Interviewer: A leucine sits midway along a target helix, its greasy side chain offered to the binder. It belongs to adenylate kinase from Pseudomonadaceae, and the binder is a two-helix miniprotein of 64 residues.

The target sequence is MHIALFGVAGSGKSTLTKELVSTNPEYVGLSASALLKQIGRPIEISNIGSDSLSINQQQLITAYASLKQASENTIVEFHAVIETENKEFWVPIEVLRQLNPDLIFFINASPADVFYRRTHDKSKFRKIISKPKISKLQTMALLHLTKAYSSDRLNIVSNSDAFRLISKAITRDKK

The starting design is MSEDEEDRQIYREMEEYLERFIRFLERRARDARRRGDADGVESNRRLIRFLRRLLSEPRRKRRQ

Modelled complex:
Amino acid sequence: MHIALFGVAGSGKSTLTKELVSTNPEYVGLSASALLKQIGRPIEISNIGSDSLSINQQQLITAYASLKQASENTIVEFHAVIETENKEFWVPIEVLRQLNPDLIFFINASPADVFYRRTHDKSKFRKIISKPKISKLQTMALLHLTKAYSSDRLNIVSNSDAFRLISKAITRDKK
Amino acid sequence: MSEDEEDRQIYREMEEYLERFIRFLERRARDARRRGDADGVESNRRLIRFLRRLLSEPRRKRRQ
Repeated sequence: MHIALFGVAGSGKSTLTKELVSTNPEYVGLSASALLKQIGRPIEISNIGSDSLSINQQQLITAYASLKQASENTIVEFHAVIETENKEFWVPIEVLRQLNPDLIFFINASPADVFYRRTHDKSKFRKIISKPKISKLQTMALLHLTKAYSSDRLNIVSNSDAFRLISKAITRDKK
Repeated sequence: MSEDEEDRQIYREMEEYLERFIRFLERRARDARRRGDADGVESNRRLIRFLRRLLSEPRRKRRQ
């Protein structure tokens, strides 16, 4: 089972992945940025231009395909949008489709919680934007995914029910 | 532009996007019905319901 976990920066993806892997040790869990780092393509948001981001997305497809061949069960954190200092880089629809995960979960976090997380971990989140802008960014990220993936594979979850719902999908797949 | 005016413009833009995507999903649901794909119909309708909830939330914040 290859699970893709989406959500804006500050939505709680990494914490959720750690919790899921802790309870399901047959799963390999990591972020898209960790995959790129393993192949020598680290992402530094403050220094990344559009062309470099496009090259990294093509390399991400290759790295993810290799991970899926090496591991039967994966949870990988992806971004539908990468926020740079000056603009937003939207991952091309064709790149998202080529990743081709089995199940997709999108964390719909409250804008207040995202804002709180972004402001309370400034070493991790460099772009602090208002709650209305977070709401728009999250909505547009979801709409972007609806163009890339069929509705039956795309699951919207909240922070409060994400662990339960994803764990249920994992348990169902074991049978 | 004041923060309140910026916020109102953000919500207006979101409403425009959501309305276009709801129409897109309604077309997808109709296409799924024509194919006899009941799961596709329900999946698209579930997303439409979620997006309609998002439309109603900003409206409550703008009411006096």

How do they meet?

Designer: Every structure and outcome here comes from computation, not measurement, so each is at best an informed guess. That leucine is the target's L143, contacted by the binder's L18, F21 and L51. The binder's first helix follows the target from P132 to K147, with salt bridges from E6 to the target's K133 and from E13 to its K136. The second helix reaches the target's S151, D152 and I156.

Interviewer: The first step is S43G, in the binder's second helix. What happens?

Designer: It is predicted to be beneficial, and is carried forward. The serine rests against the target's S151 and D152, whereas glycine only grazes S151. Glycine usually costs a helix some stability, but here the missing side chain may let the helix settle closer to the target's loop.

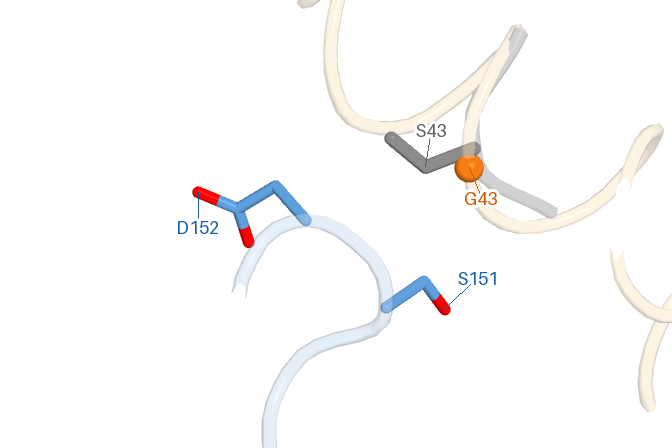
S43G beside the target's S151 and D152, with the old side chain in gray, the new in orange and target residues in blue. Throughout, dashed lines are the polar contacts of just the one model drawn; the discussion ignores those that don't recur across predictions.

Interviewer: What about F50H, further along that helix?

Designer: Predicted affinity decreases sharply. The phenylalanine lies against the target's N108, L142 and I156, and histidine keeps only I156. The binder's R28 also loses its hydrogen bond to the backbone of the target's T146. A smaller, more polar ring probably covers this largely hydrophobic patch poorly.

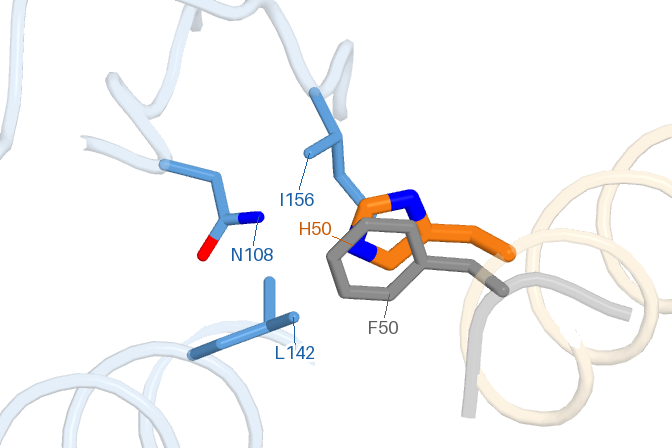
F50H with the target's N108, L142 and I156.

Interviewer: And R33E+G43S+F50H together?

Designer: That ranks far lower than the best design so far. The model finds no reliable placement for the binder, so there are no new contacts to read. R33, in the first helix, has no stable contact to lose, while the other swaps restore the serine and repeat the histidine, each already disfavored. The effect of R33E itself is unknown.

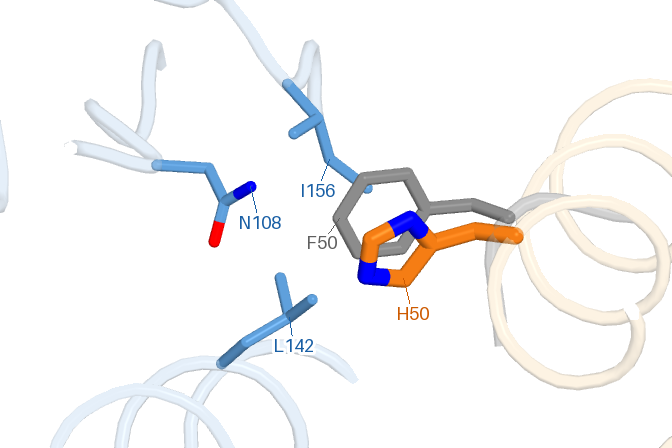
F50H near the target's N108, L142 and I156, with the variant laid onto the earlier design's pose.

Interviewer: How does I10M+G43K fare?

Designer: It is a much poorer predicted binder, again with an uncertain placement. Before the swaps, I10 in the first helix nestles among the target's P132, K133 and K136. Methionine is longer and more flexible, and lysine adds bulk and charge where glycine has neither. Either could be responsible.

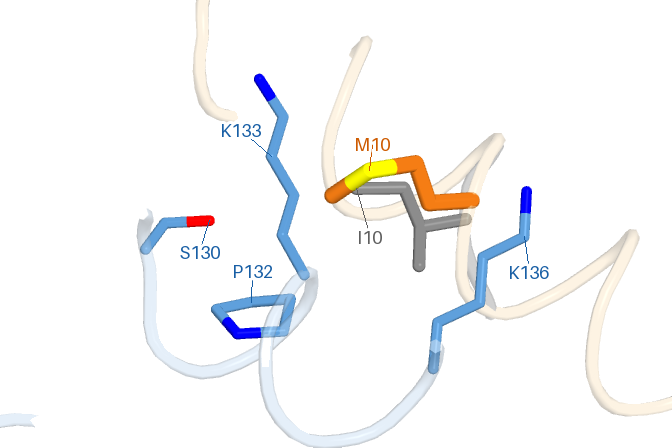
I10M near the target's P132, K133 and K136, with the variant laid onto the earlier design's pose.

Interviewer: What does G43T do by itself?

Designer: It is predicted to be strongly deleterious. Glycine's light touch on the target's S151 gives way to a complex the model cannot settle. Threonine branches right next to the backbone, and since even serine ranks below glycine, I infer that there is very little room here.

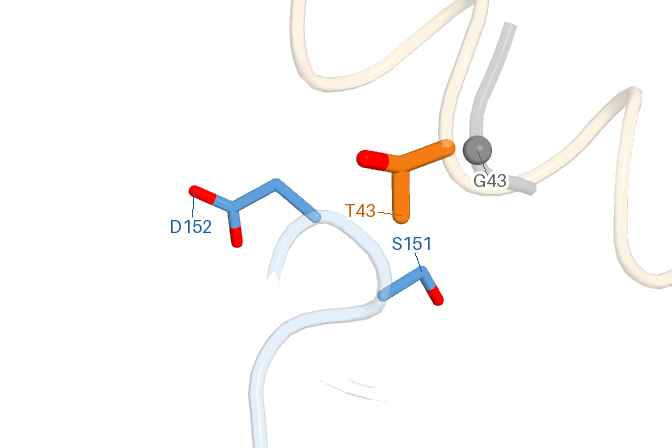
G43T beside the target's S151 and D152.

Interviewer: Next is F50W.

Designer: That is predicted to weaken binding, so phenylalanine stays. Tryptophan reaches the same target residues, N108, L142 and I156, so the contacts alone don't explain it. Its broader double ring may simply fit less comfortably.

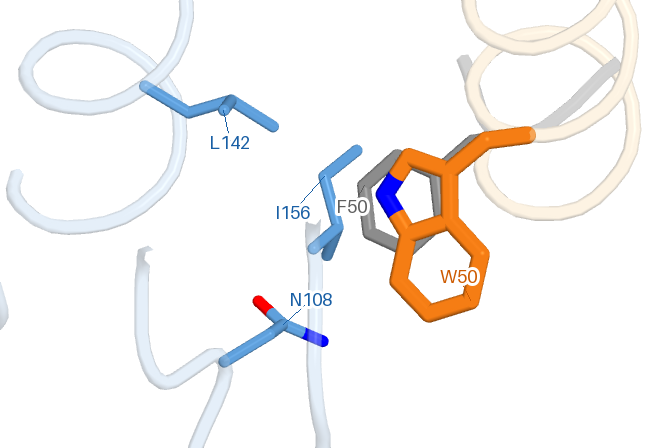
F50W with the target's N108, L142 and I156.

Interviewer: What comes of Y17E+R28Q+R46Q?

Designer: Predicted affinity decreases a great deal. In the best design so far, Y17 in the first helix leans on the target's L143 and hydrogen-bonds to its K147; glutamate lies against M140 instead. R28 bonds to the target's backbone at T146, and R46, in the second helix, to its backbone at S151 and L154. Neither glutamine holds a lasting contact, perhaps because it lacks arginine's reach and charge. This step can't apportion the loss among the swaps.

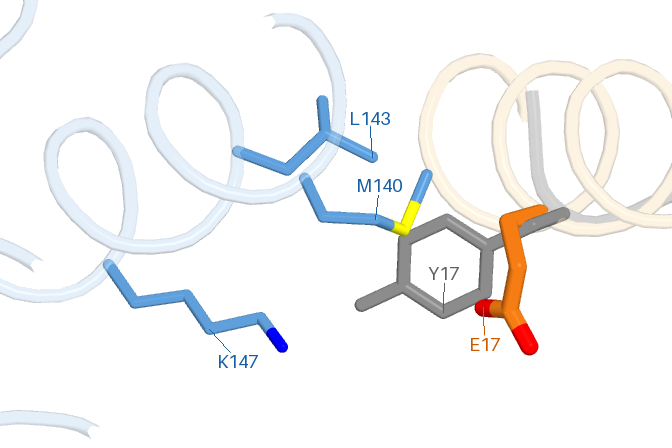
Y17E with the target's M140, L143 and K147.

Interviewer: And M14G+R28Y+L51Y?

Designer: It ranks far lower, with no trustworthy arrangement of the complex. The swaps remove the methionine that rests on the target's S135 and K136, replace the arginine that bonds to T146, and put a bulky tyrosine where leucine meets L143. Any of them could disturb the fit, and glycine may also loosen the first helix.

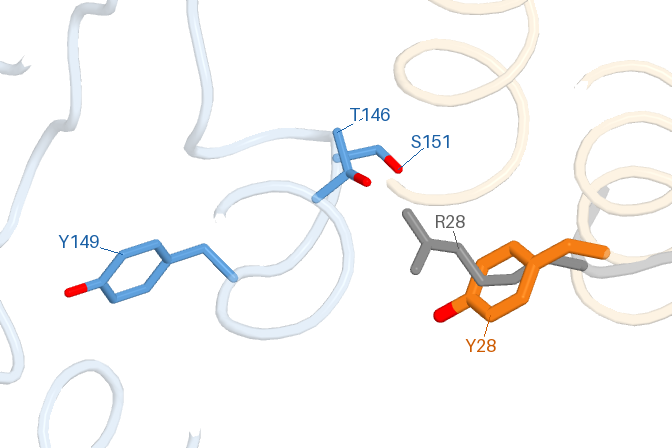
R28Y near the target's T146, Y149 and S151, with the variant laid onto the earlier design's pose.

Interviewer: What about R28H alone?

Designer: It is predicted to weaken binding greatly. The hydrogen bond to the backbone of the target's T146 disappears, and histidine finds nothing steady in its place. It is shorter than arginine and mostly uncharged, so it probably cannot span the gap.

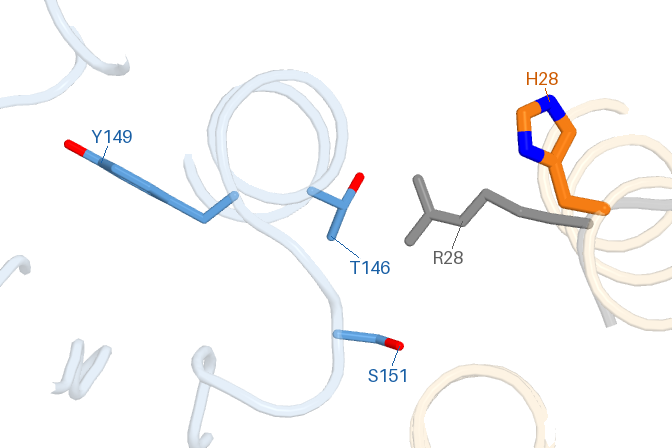
R28H with the target's T146, Y149 and S151.

Interviewer: Then D7A+Y17E, both in the first helix?

Designer: The pair is a better predicted binder, and both swaps join S43G. Alanine sits on the target's P132 as aspartate does, while glutamate again trades tyrosine's contacts with L143 and K147 for M140. Alanine favors a helix and suits a nonpolar proline ring, and glutamate may suit a lysine-rich surface, but neither can be credited alone. Since Y17E is tolerated here, the earlier loss with Y17E+R28Q+R46Q more likely comes from the arginine swaps.

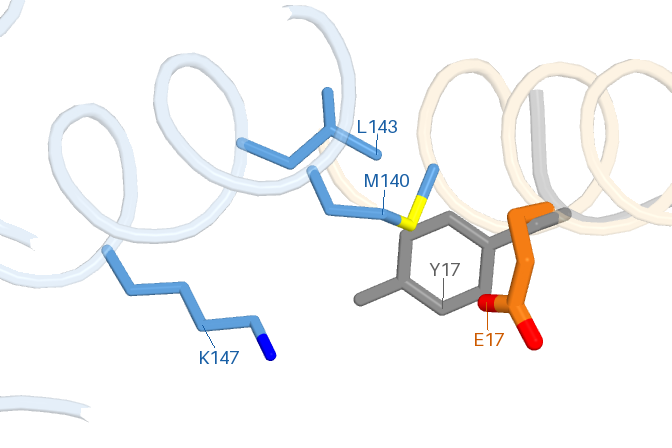
Y17E, made together with D7A, beside the target's M140, L143 and K147.

Interviewer: How does L25F do, also in the first helix?

Designer: Predicted affinity increases, and the swap is kept. Leucine has no consistent contact, but the larger ring reaches the target's T146, and the binder's L18 gains contact with L143. In exchange, the binder's F21 leaves T146, its L47 leaves S151, and R28 loses its backbone hydrogen bond. I infer that the new packing outweighs those losses, so that bond is not indispensable in every setting.

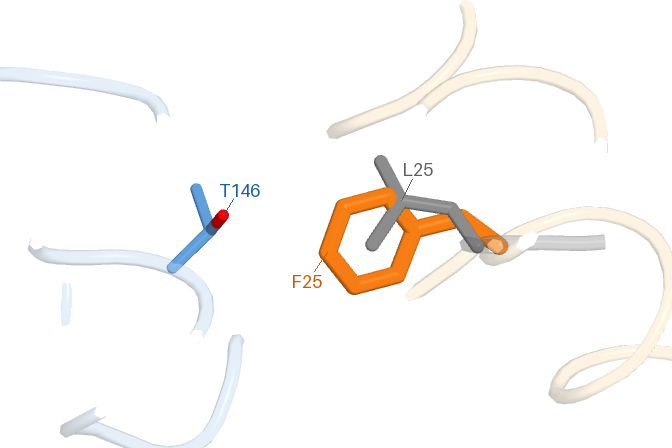
L25F with the target's T146.

Interviewer: What is the effect of S56A?

Designer: It is predicted to be neutral, and isn't adopted. Neither serine nor alanine engages the target from this spot late in the second helix, which fits the lack of change.

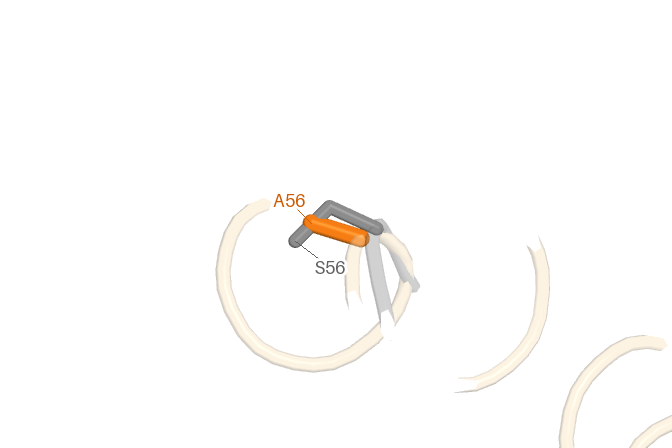
S56A, with no target residue close enough to be drawn.

Interviewer: And F21I, back in the first helix?

Designer: That is a far poorer predicted binder. Phenylalanine spans the target's L143 and K147, while isoleucine retains only L143. Being hydrophobic is apparently not enough. The ring's length and flat face probably let it lie along the lysine's carbon chain as well.

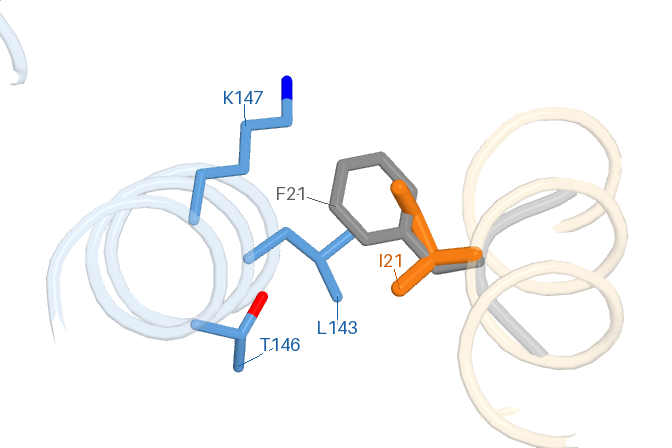
F21I with the target's L143, T146 and K147.

Interviewer: What happens with G43E+E57K?

Designer: The combination is predicted to be highly deleterious. Glutamate at 43 presses against the target's D152, putting like charges together in a spot that already seems cramped. Near the end of the second helix, E57 hydrogen-bonds to the target's S135, and lysine gives that up. Both are plausible costs, and they can't be separated here.

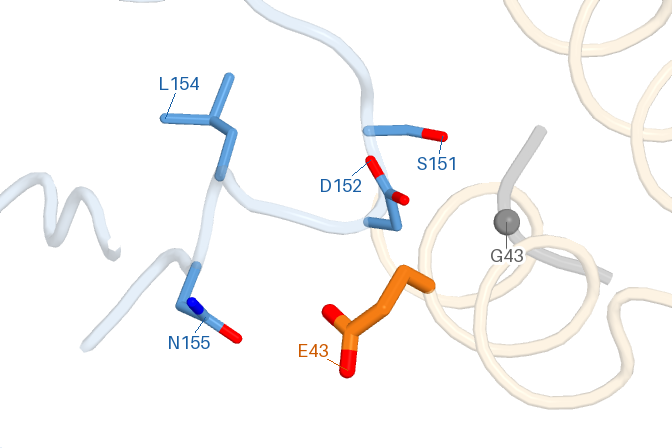
G43E with the target's S151, D152, L154 and N155.

Interviewer: How about I10T?

Designer: It ranks lower than the best design so far. Threonine still touches the target's P132, K133 and K136, while the binder's M14 gains T139 and its L18 loses L143. The smaller, more polar side chain probably covers the proline and the lysine stems less well, and may shift the helix a little.

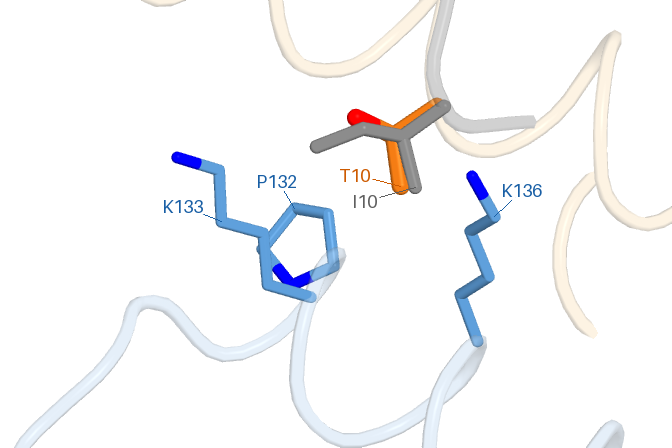
I10T with the target's P132, K133 and K136.

Interviewer: What do E42R+N44H+P58A do, all in the second helix?

Designer: They are predicted to strengthen binding greatly, and all are carried forward. By this stage N44 only brushes the target's S151, whereas histidine both rests against it and hydrogen-bonds to it. Positions 42 and 58 make no persistent target contact before or after. Histidine offers the most visible explanation, but removing a proline could steady the helix, and the charge reversal could matter near the target's D152. No variant isolates any of them.

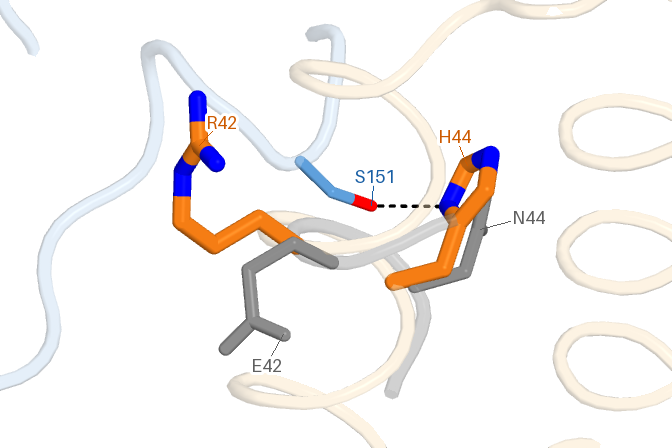
N44H and E42R with the target's S151.

Interviewer: And F50Y?

Designer: Predicted affinity is essentially unchanged, so phenylalanine remains. Tyrosine keeps the packing on the target's L142 and I156 and forms a hydrogen bond with N108. That bond may only repay the cost of taking the hydroxyl out of water. Alongside histidine and tryptophan, this suggests that the patch prefers a six-membered ring.

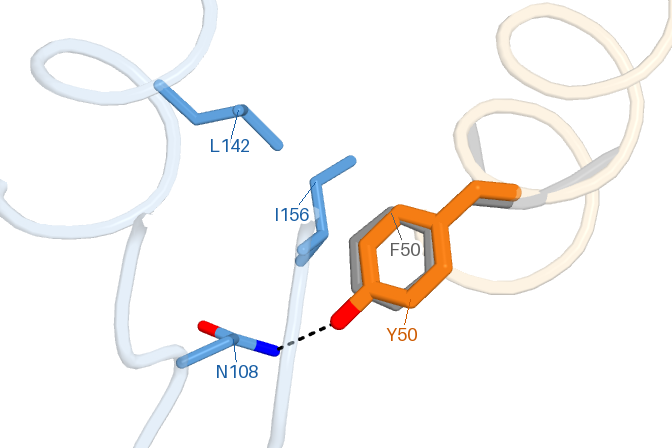
F50Y with the target's N108, L142 and I156.

Interviewer: Which design comes out best overall?

Designer: The one carrying D7A+Y17E+L25F+E42R+S43G+N44H+P58A. It ranks far higher than the start, and its interface is predicted with confidence.

Its sequence is MSEDEEARQIYREMEEELERFIRFFERRARDARRRGDADGVRGHRRLIRFLRRLLSEARRKRRQ

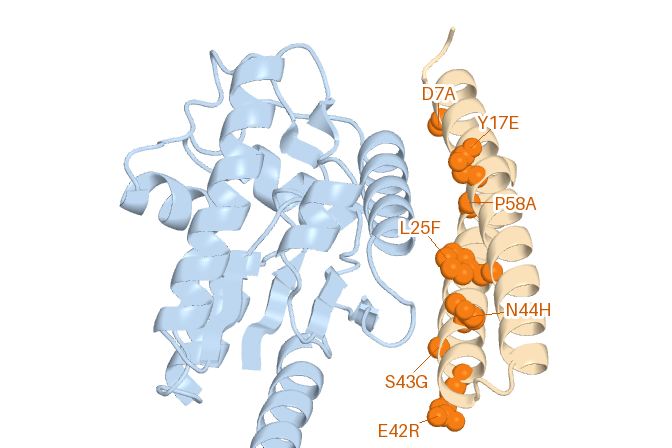
The whole final complex, with the target in pale blue, the binder in pale orange and the side chains that differ from the start as orange spheres.

Interviewer: So what does this target want from a binder?

Designer: The predictions favor a hydrophobic face along the target's helix: isoleucine at binder position 10 beside P132, and phenylalanines at 21, over L143 and K147, and at 25, on T146. Phenylalanine or tyrosine at 50 covers L142 and I156. The binder's M14, L18 and L51 complete that face, and its E6 and E13 pair with the target's lysines, though none of these is tested alone.

At the target's S151 loop, the predictions favor glycine at binder position 43. The best design adds histidine at 44 and keeps R46 bonded to the target's backbone, with support only from combined swaps. Arginine at 28 is preferred to histidine, although its hydrogen bond is gone after L25F. What the predictions disfavor is bulk at 43, threonine at 10, isoleucine in place of the ring at 21, and histidine or tryptophan at 50.